# A minibinder against the putative ribosomal N-acetyltransferase YdaF

Target, YdaF: MNTPFPEIMTERLHLRAATPADAEDMLRYLSDPEVMKHTGMEPFQNTEDVLDEINWYHSLVEEDSGIRWGITLKGTGKMIGSCGFHNREKKHFRAEVGYELSPEHWGKGIASEALRAVVRYGFSHLRLERIEALIEPENEPSLRLVEKNGFLREGLLRHYEYGRGKFDDLYMYSILKEDIALADRVG

Starting binder, 64 residues: SSRREFYRFIRRKLKEYFEKDGEELREVLGVDPDHLEEIDLIPDDELLELMRRVMRVIEAKRRR

Computed backbone of the complex, before any changes:
Amino acid sequence: MNTPFPEIMTERLHLRAATPADAEDMLRYLSDPEVMKHTGMEPFQNTEDVLDEINWYHSLVEEDSGIRWGITLKGTGKMIGSCGFHNREKKHFRAEVGYELSPEHWGKGIASEALRAVVRYGFSHLRLERIEALIEPENEPSLRLVEKNGFLREGLLRHYEYGRGKFDDLYMYSILKEDIALADRVG
Amino acid sequence: SSRREFYRFIRRKLKEYFEKDGEELREVLGVDPDHLEEIDLIPDDELLELMRRVMRVIEAKRRR
């Protein structure tokens, strides 16, 4: 299949495929313990770890199980985070969203800008009807991010994941395609 | 957000490497290549270090 990777342009951002040329930029945030704190992963140690991440992104597209955009700044082209879908269930028109952003860019609305663009892409181009986010209760910045962008908390999934010697609870959040359509109609 | 799907991808890659290079990788993993299902029992937080060790073995093989 020779379909180009679908790039998304926003006010400040160019969402595009990650490549090995981005690995050093990506390592800067993937090695940061504060970025990785709530991901269930140890911080990455080197660019070889990042190549595994990039290969995972490619596999999502190849298998039609998701798509993950690298977040770049228009002015520099520097990769500062990622946002996209995984765990896509095409038969059920749903997918799970995930994201991270370099700490030097927190508090500027960048994550929200990327998330909105990706969510609208999922509804309009991937025919999704439901987008999910699974978030640790302690990850307050992530909870605020999705809530401000129209996701609703559906409940707590107790002992949903096991890692680093313990069980973790996760909140299930979701947004429906109709939620966006209703908001557009009213506004 | 969770990286469950990333770790499923890593486990799949590890199984592929063991199918191709299992004899040389047995010492790295300590897992019998005839029982690739044991990779599913390895904790998520140990998988990237294992991948690094596997790649070092593969690189050493290519230099011979």

The site on YdaF combines an acidic helix bearing E48, D49, D52, E53 and W56, a loop bearing M41 and F44, and strands that contribute H86, E96, E100 and E161. The binder meets it with helices 1 and 4.

The structures and binding effects here come from a prediction model and are presumably sensible estimates, but none is measured. Each round mutates the template, meaning the best binder so far, and is compared with it.

## Helix 1 across the site

Round 1 is R4N/M51F. Binder R4 forms salt bridges with target E96 and E161, while binder M51 only grazes target D52. The result is a large predicted loss, and the binder can no longer be placed reliably. Asparagine lacks the charge and reach of arginine, but the bulkier ring at position 51 could also be responsible.

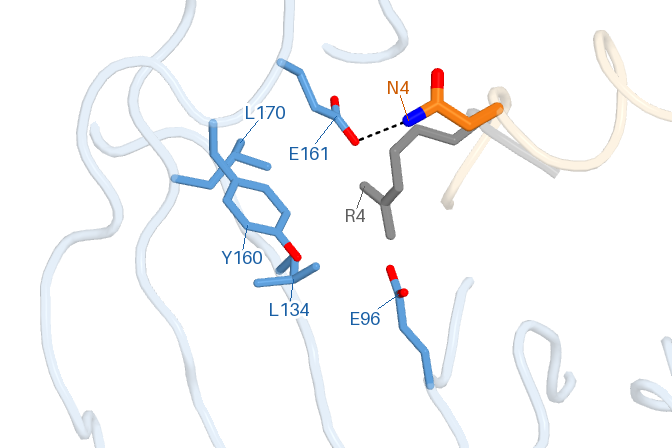
R4N near target E96 and E161, with the old side chain in gray, the new one in orange and target residues in blue. Only one of the repeated predictions is pictured each time, with dashes for its possible hydrogen bonds; the discussion ignores those that don't recur across predictions.

Round 2, F6Y/F9Y, adds a hydroxyl to two binder rings. F6 sits among target M41, F44, D52, E53 and W56, and F9 lies against target N55, W56 and S59. Predicted affinity decreases. Y9 keeps its neighbors, but Y6 retains only M41 and W56. Binder I10 also leaves target D52, although binder Y7 gains a hydrogen bond to the backbone of target G40. The pocket around position 6 may have too little room for a hydroxyl.

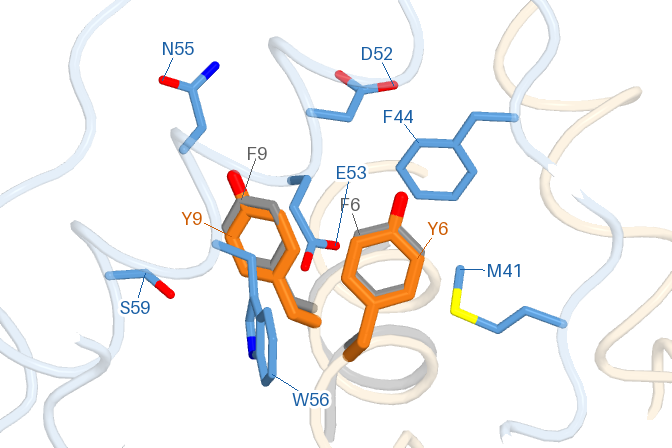
F6Y/F9Y with target M41, F44, D52, E53, N55, W56 and S59.

Round 3, F6A/F9Y, changes the same two binder rings, which flank target W56. It underperforms badly in silico and yields no dependable complex. Since it differs from round 2 only at position 6, alanine is a poorer occupant than tyrosine, probably because a methyl group leaves the pocket mostly empty.

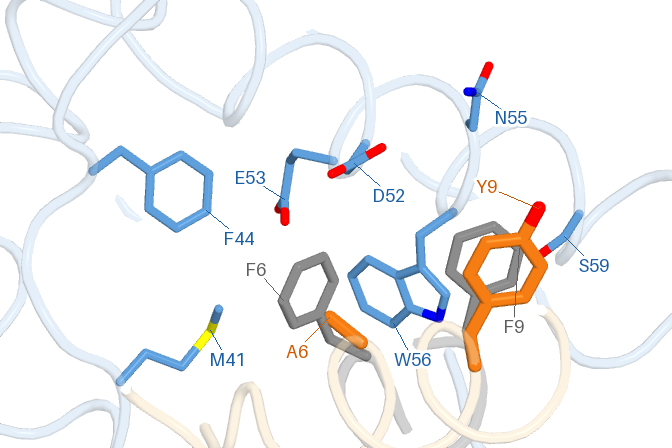
F6A/F9Y with target M41, F44, W56 and S59.

## Helix 4 and the flanks of helix 1

Round 4 is M55R/E59R, in helix 4. Binder M55 has no lasting contact, and binder E59 sits near the like charge of target E48. Predicted affinity increases, and this becomes the template. R55 forms salt bridges with target D49 and D52, rests against target E48 and hydrogen bonds to its backbone. R59 pairs with the E48 side chain. Both long, positive side chains appear to suit this acidic stretch, though their separate shares are unknown.

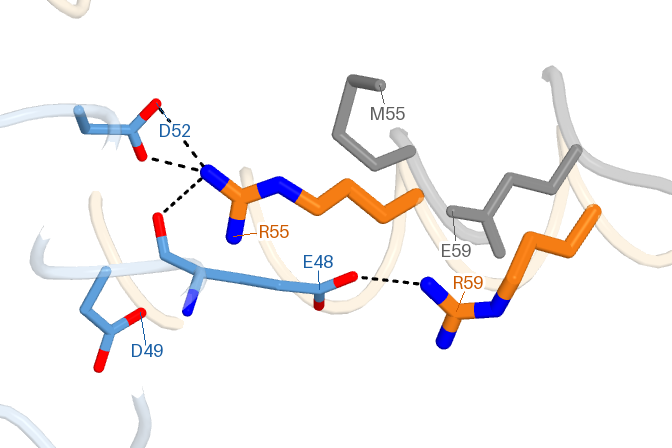
M55R/E59R with target E48, D49 and D52.

Round 5 is R3N/R4L/F6Y/K13H. Binder R3 lies against target M41 and W56 and pairs with target E53 and E100, despite the nearby positive charge of target R68. Binder R4 bridges target E96 and E161, binder F6 fills its pocket, and binder K13 brushes target N55. A large predicted loss follows, with the binding mode unresolved. Removing salt bridges while disturbing the pocket is a likely cause, but no single mutation can be blamed.

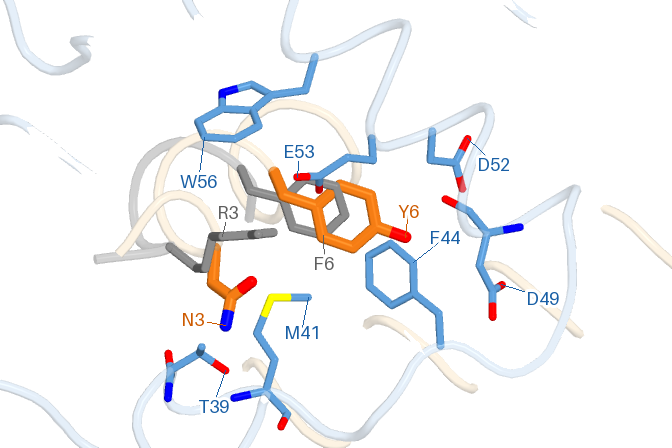
R3N/F6Y overlaid on the template's pose, with target M41, F44, E53 and W56.

In round 6, R12E/K13S replaces binder R12, which pairs with target E63, and binder K13, which hardly reaches target N55. Predicted affinity falls sharply, and the model settles on no clear placement. Glutamate at position 12 may repel E63, and the pair makes the binder more negative against an acidic surface.

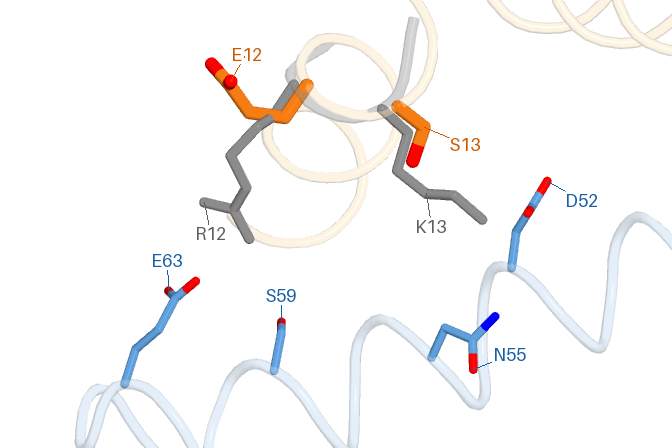
R12E/K13S overlaid on the template's pose, with target N55, S59 and E63.

Round 7 combines E5F/R12Y/K13E/R52E. Binder E5 touches target W56, H86 and N87, with a backbone hydrogen bond to W56. Binder R12 and K13 face target E63 and N55, and binder R52 lies along target Q45 and pairs with target D49. The variant underperforms heavily in silico, without a trustworthy pose. Losing three positive side chains plausibly hurts, and the new ring at position 5 cannot be judged separately.

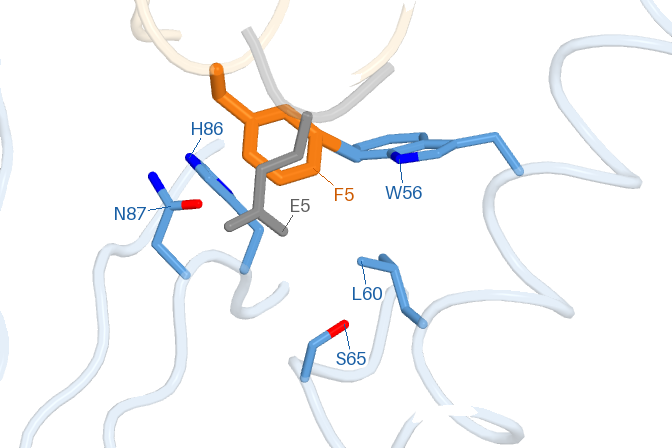
E5F with target W56, H86 and N87.

Round 8, F9I/R59Y, replaces the binder ring beside target N55, W56 and S59 and the binder arginine paired with target E48. It brings a large predicted loss and an uncertain placement. Branched isoleucine may cover the target helix less well than a flat ring, and tyrosine cannot form a salt bridge.

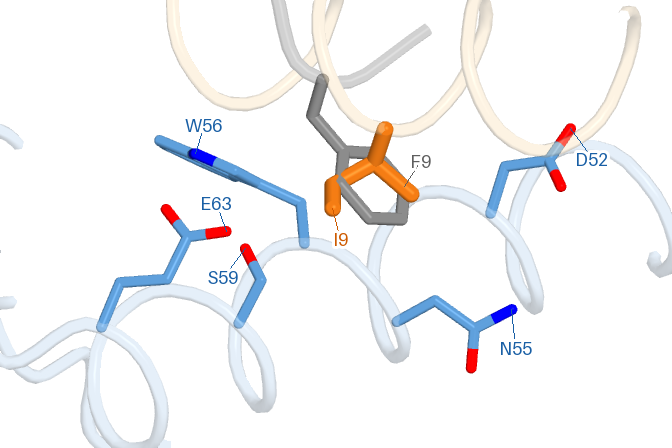
F9I with target N55, W56 and S59.

Round 9 is L48H/R52Q. Binder L48 touches target F44, and binder R52 contacts target Q45 and D49. Predicted affinity decreases. H48 stays against F44, and both new residues hydrogen bond to D49, but the salt bridge and Q45 contact are gone. Neutral hydrogen bonds may be a poor trade for a charge pair here.

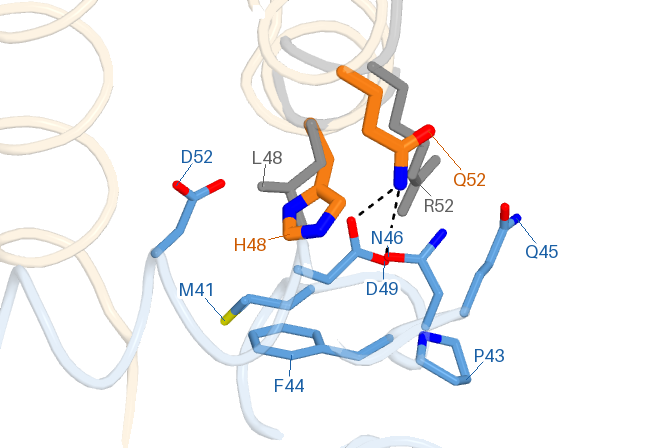
L48H/R52Q with target F44, Q45 and D49.

Round 10 is R4I/F9Q/I10L/R52E. Binder R4 and R52 pair with target E96/E161 and D49 respectively, binder F9 lies by target W56, and binder I10 touches target D52. The predicted loss is large, and no convincing complex emerges. Lost salt bridges, a lost ring and a new acid facing D49 could all contribute.

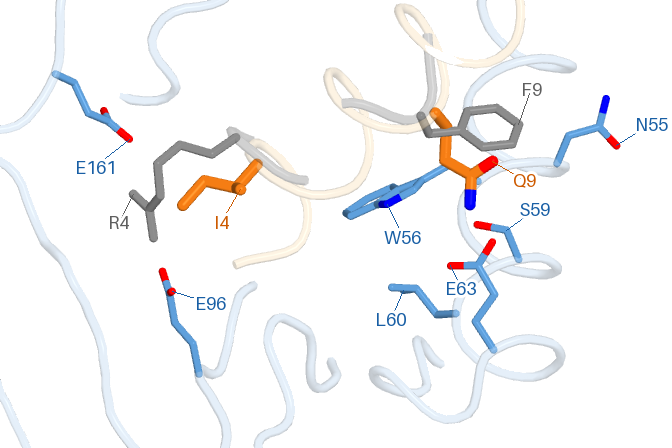
R4I/F9Q overlaid on the template's pose, with target W56, S59, E96 and E161.

## The N-terminus and the helix 4 face

Round 11, S2H/F6N, changes binder S2, which skims target H86, E96 and E161, and binder F6, in the pocket between target M41, F44 and W56. Predicted affinity drops steeply, despite many new contacts. H2 touches target T39 and L170 and hydrogen bonds to target E136 and E161. Binder R3 and Y7 bond to the target backbone at T39 and G40, and binder R55 pairs with target E48. N6 hydrogen bonds to target E53 but loses target F44 and D52, and binder I10 again leaves D52. Added polar contacts apparently cannot make up for an underfilled pocket, though H2 may carry its own cost.

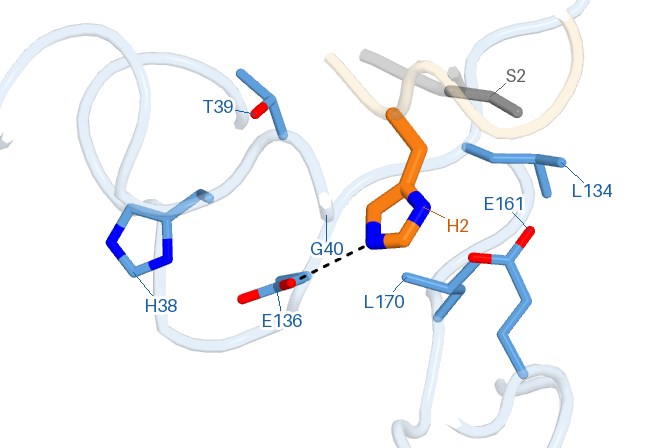
S2H with target T39, E136, E161 and L170.

Round 12 is D45E/L48M. In the template, binder D45 rests against target R164 and binder L48 against target F44. The pair outperforms in silico and is carried forward. E45 adds a hydrogen bond to the backbone of R164, while M48 trades F44 for target D49. Longer, more flexible side chains may reach this edge more easily, but neither mutation is tested alone.

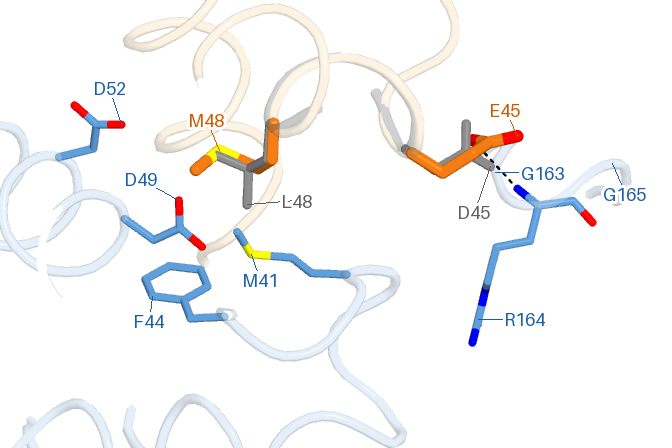
D45E/L48M with target F44, D49 and R164.

Round 13, R52H/R55Y, replaces two binder arginines. R52 contacts target Q45 and D49, and R55 now forms salt bridges with target E48, D49 and D52. Predicted affinity decreases greatly, and the pose becomes unreliable. Largely neutral rings presumably cannot balance these clustered acids.

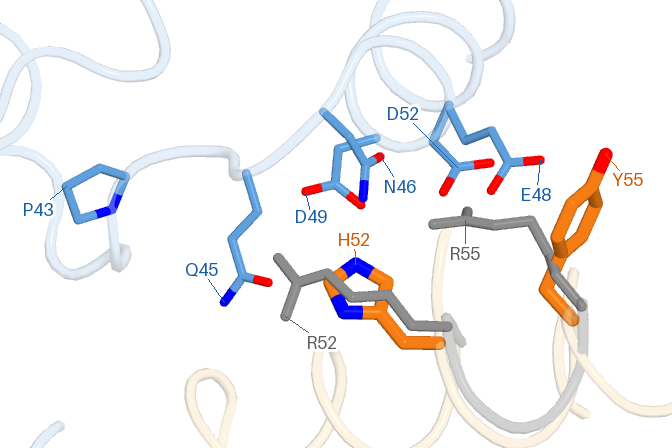
R52H/R55Y overlaid on the template's pose, with target Q45, E48, D49 and D52.

Round 14 is E23D/R55M. Binder E23, in helix 2, has no regular target contact, while binder R55 engages target E48, D49 and D52. The outcome is a predicted loss. Neither D23 nor the restored M55 holds a contact, so the missing salt bridges are the likelier cause, consistent with round 4.

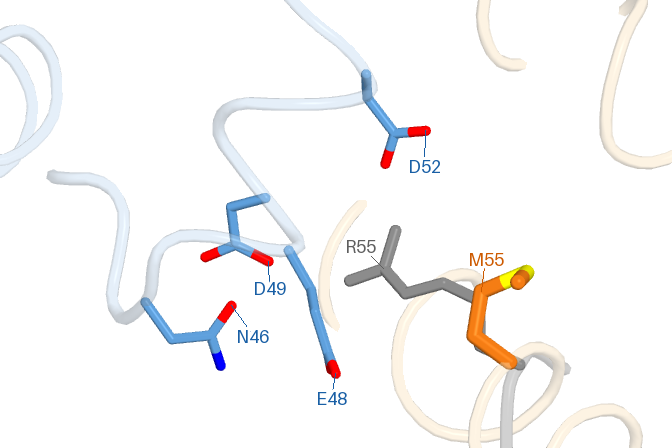
R55M with target E48, D49 and D52.

## Helix 1 around target W56

Round 15 is R3Q/F9I. Binder R3 now lies against target T39 and M41 and pairs with target E53 and E100, and binder F9 covers target N55, W56 and S59. The variant underperforms by a wide margin in silico. Q3 keeps M41 and hydrogen bonds to target E161 but forms no salt bridge, and I9 loses N55. Elsewhere, binder S2 meets W56, binder R4 loses its bridge to target E96 and its packing against E161, and binder E45 loses its bond to target R164. These scattered changes suggest that the binder shifts when the charge and ring go together.

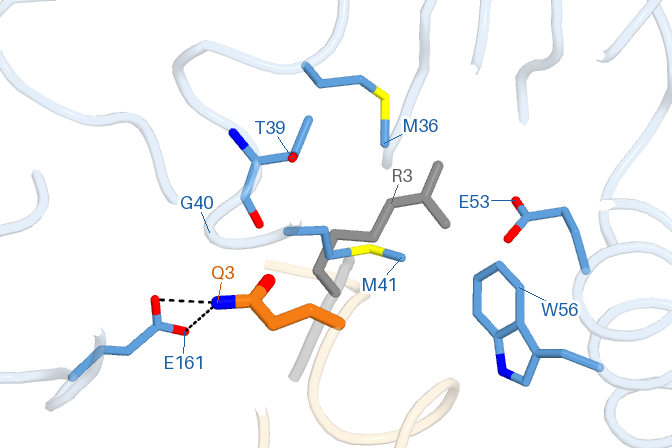
R3Q with target T39, M41, E53 and E161.

Round 16, E5D/R12L, shortens binder E5, beside target W56, H86 and N87, and replaces binder R12, the partner of target E63. Predicted affinity is essentially unchanged, and the template stays. D5 hydrogen bonds to W56 and keeps H86, L12 makes no lasting contact, and binder F6 loses touch with target E53. The E63 salt bridge seems dispensable unless D5 compensates, so round 6 probably reflects the added acid or K13S.

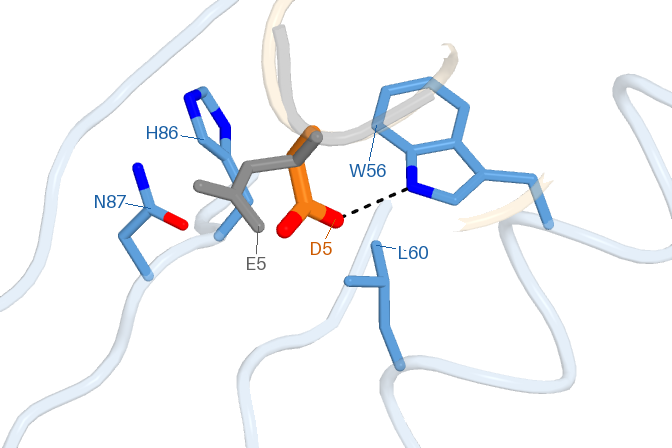
E5D with target W56, H86 and N87.

Round 17 is E5A/Y7L/F9Y/F18L. Binder E5 touches target W56, H86 and N87, binder Y7 touches target M41, binder F9 lies along target N55, W56 and S59, and binder F18 has no consistent contact. The result is a predicted gain, and all four mutations are kept. A5 retains W56 and H86, L7 and Y9 keep their predecessors' partners, and L18 stays off the target. Binder R8 gains a hydrogen bond to N87, perhaps because alanine frees space, but the contacts do not single out a cause. Y9's presence here points to position 6 as the main problem in rounds 2 and 3.

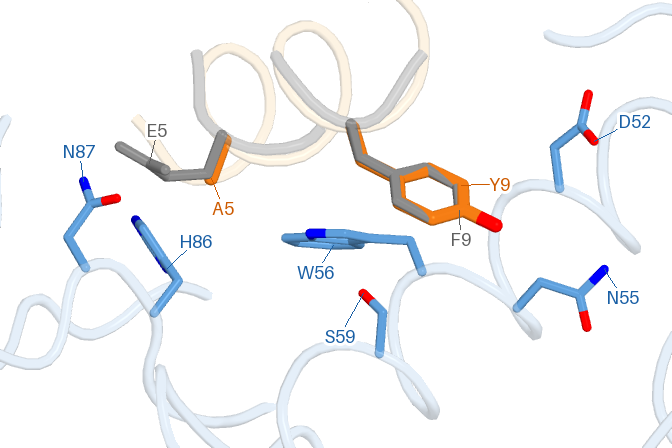
E5A/F9Y with target N55, W56, S59, H86 and N87.

## The whole interface

The round 17 design is the best overall. It carries E5A/Y7L/F9Y/F18L/D45E/L48M/M55R/E59R, has a confidently modelled interface and far outperforms the starting binder in silico.

Final binder: SSRRAFLRYIRRKLKEYLEKDGEELREVLGVDPDHLEEIDLIPDEELMELMRRVRRVIRAKRRR

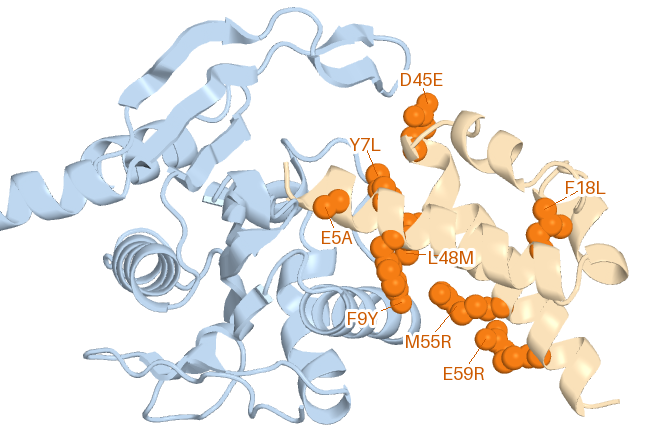
The final complex, with the target in pale blue, the binder in pale orange and side chains that differ from the start as orange spheres.

On helix 1, the predictions favor phenylalanine at binder position 6, among target M41, F44 and W56, and a phenylalanine or tyrosine ring at 9, along the target helix. They also favor keeping binder R3, facing target E53 and E100, and binder R4, facing target E161. On helix 4, they favor arginines at 52, 55 and 59 against target E48, D49 and D52, with binder E45 and M48 at the edge. Most of this evidence comes from combined mutations.

Binder positions 5, 7 and 12 look more forgiving, accepting a small residue at 5 and leucine at 7 or 12. The predictions argue against shrinking F6 or making it polar, removing the ring at 9, trading the central salt bridges for neutral hydrogen bonds, and putting new acids opposite the target's own.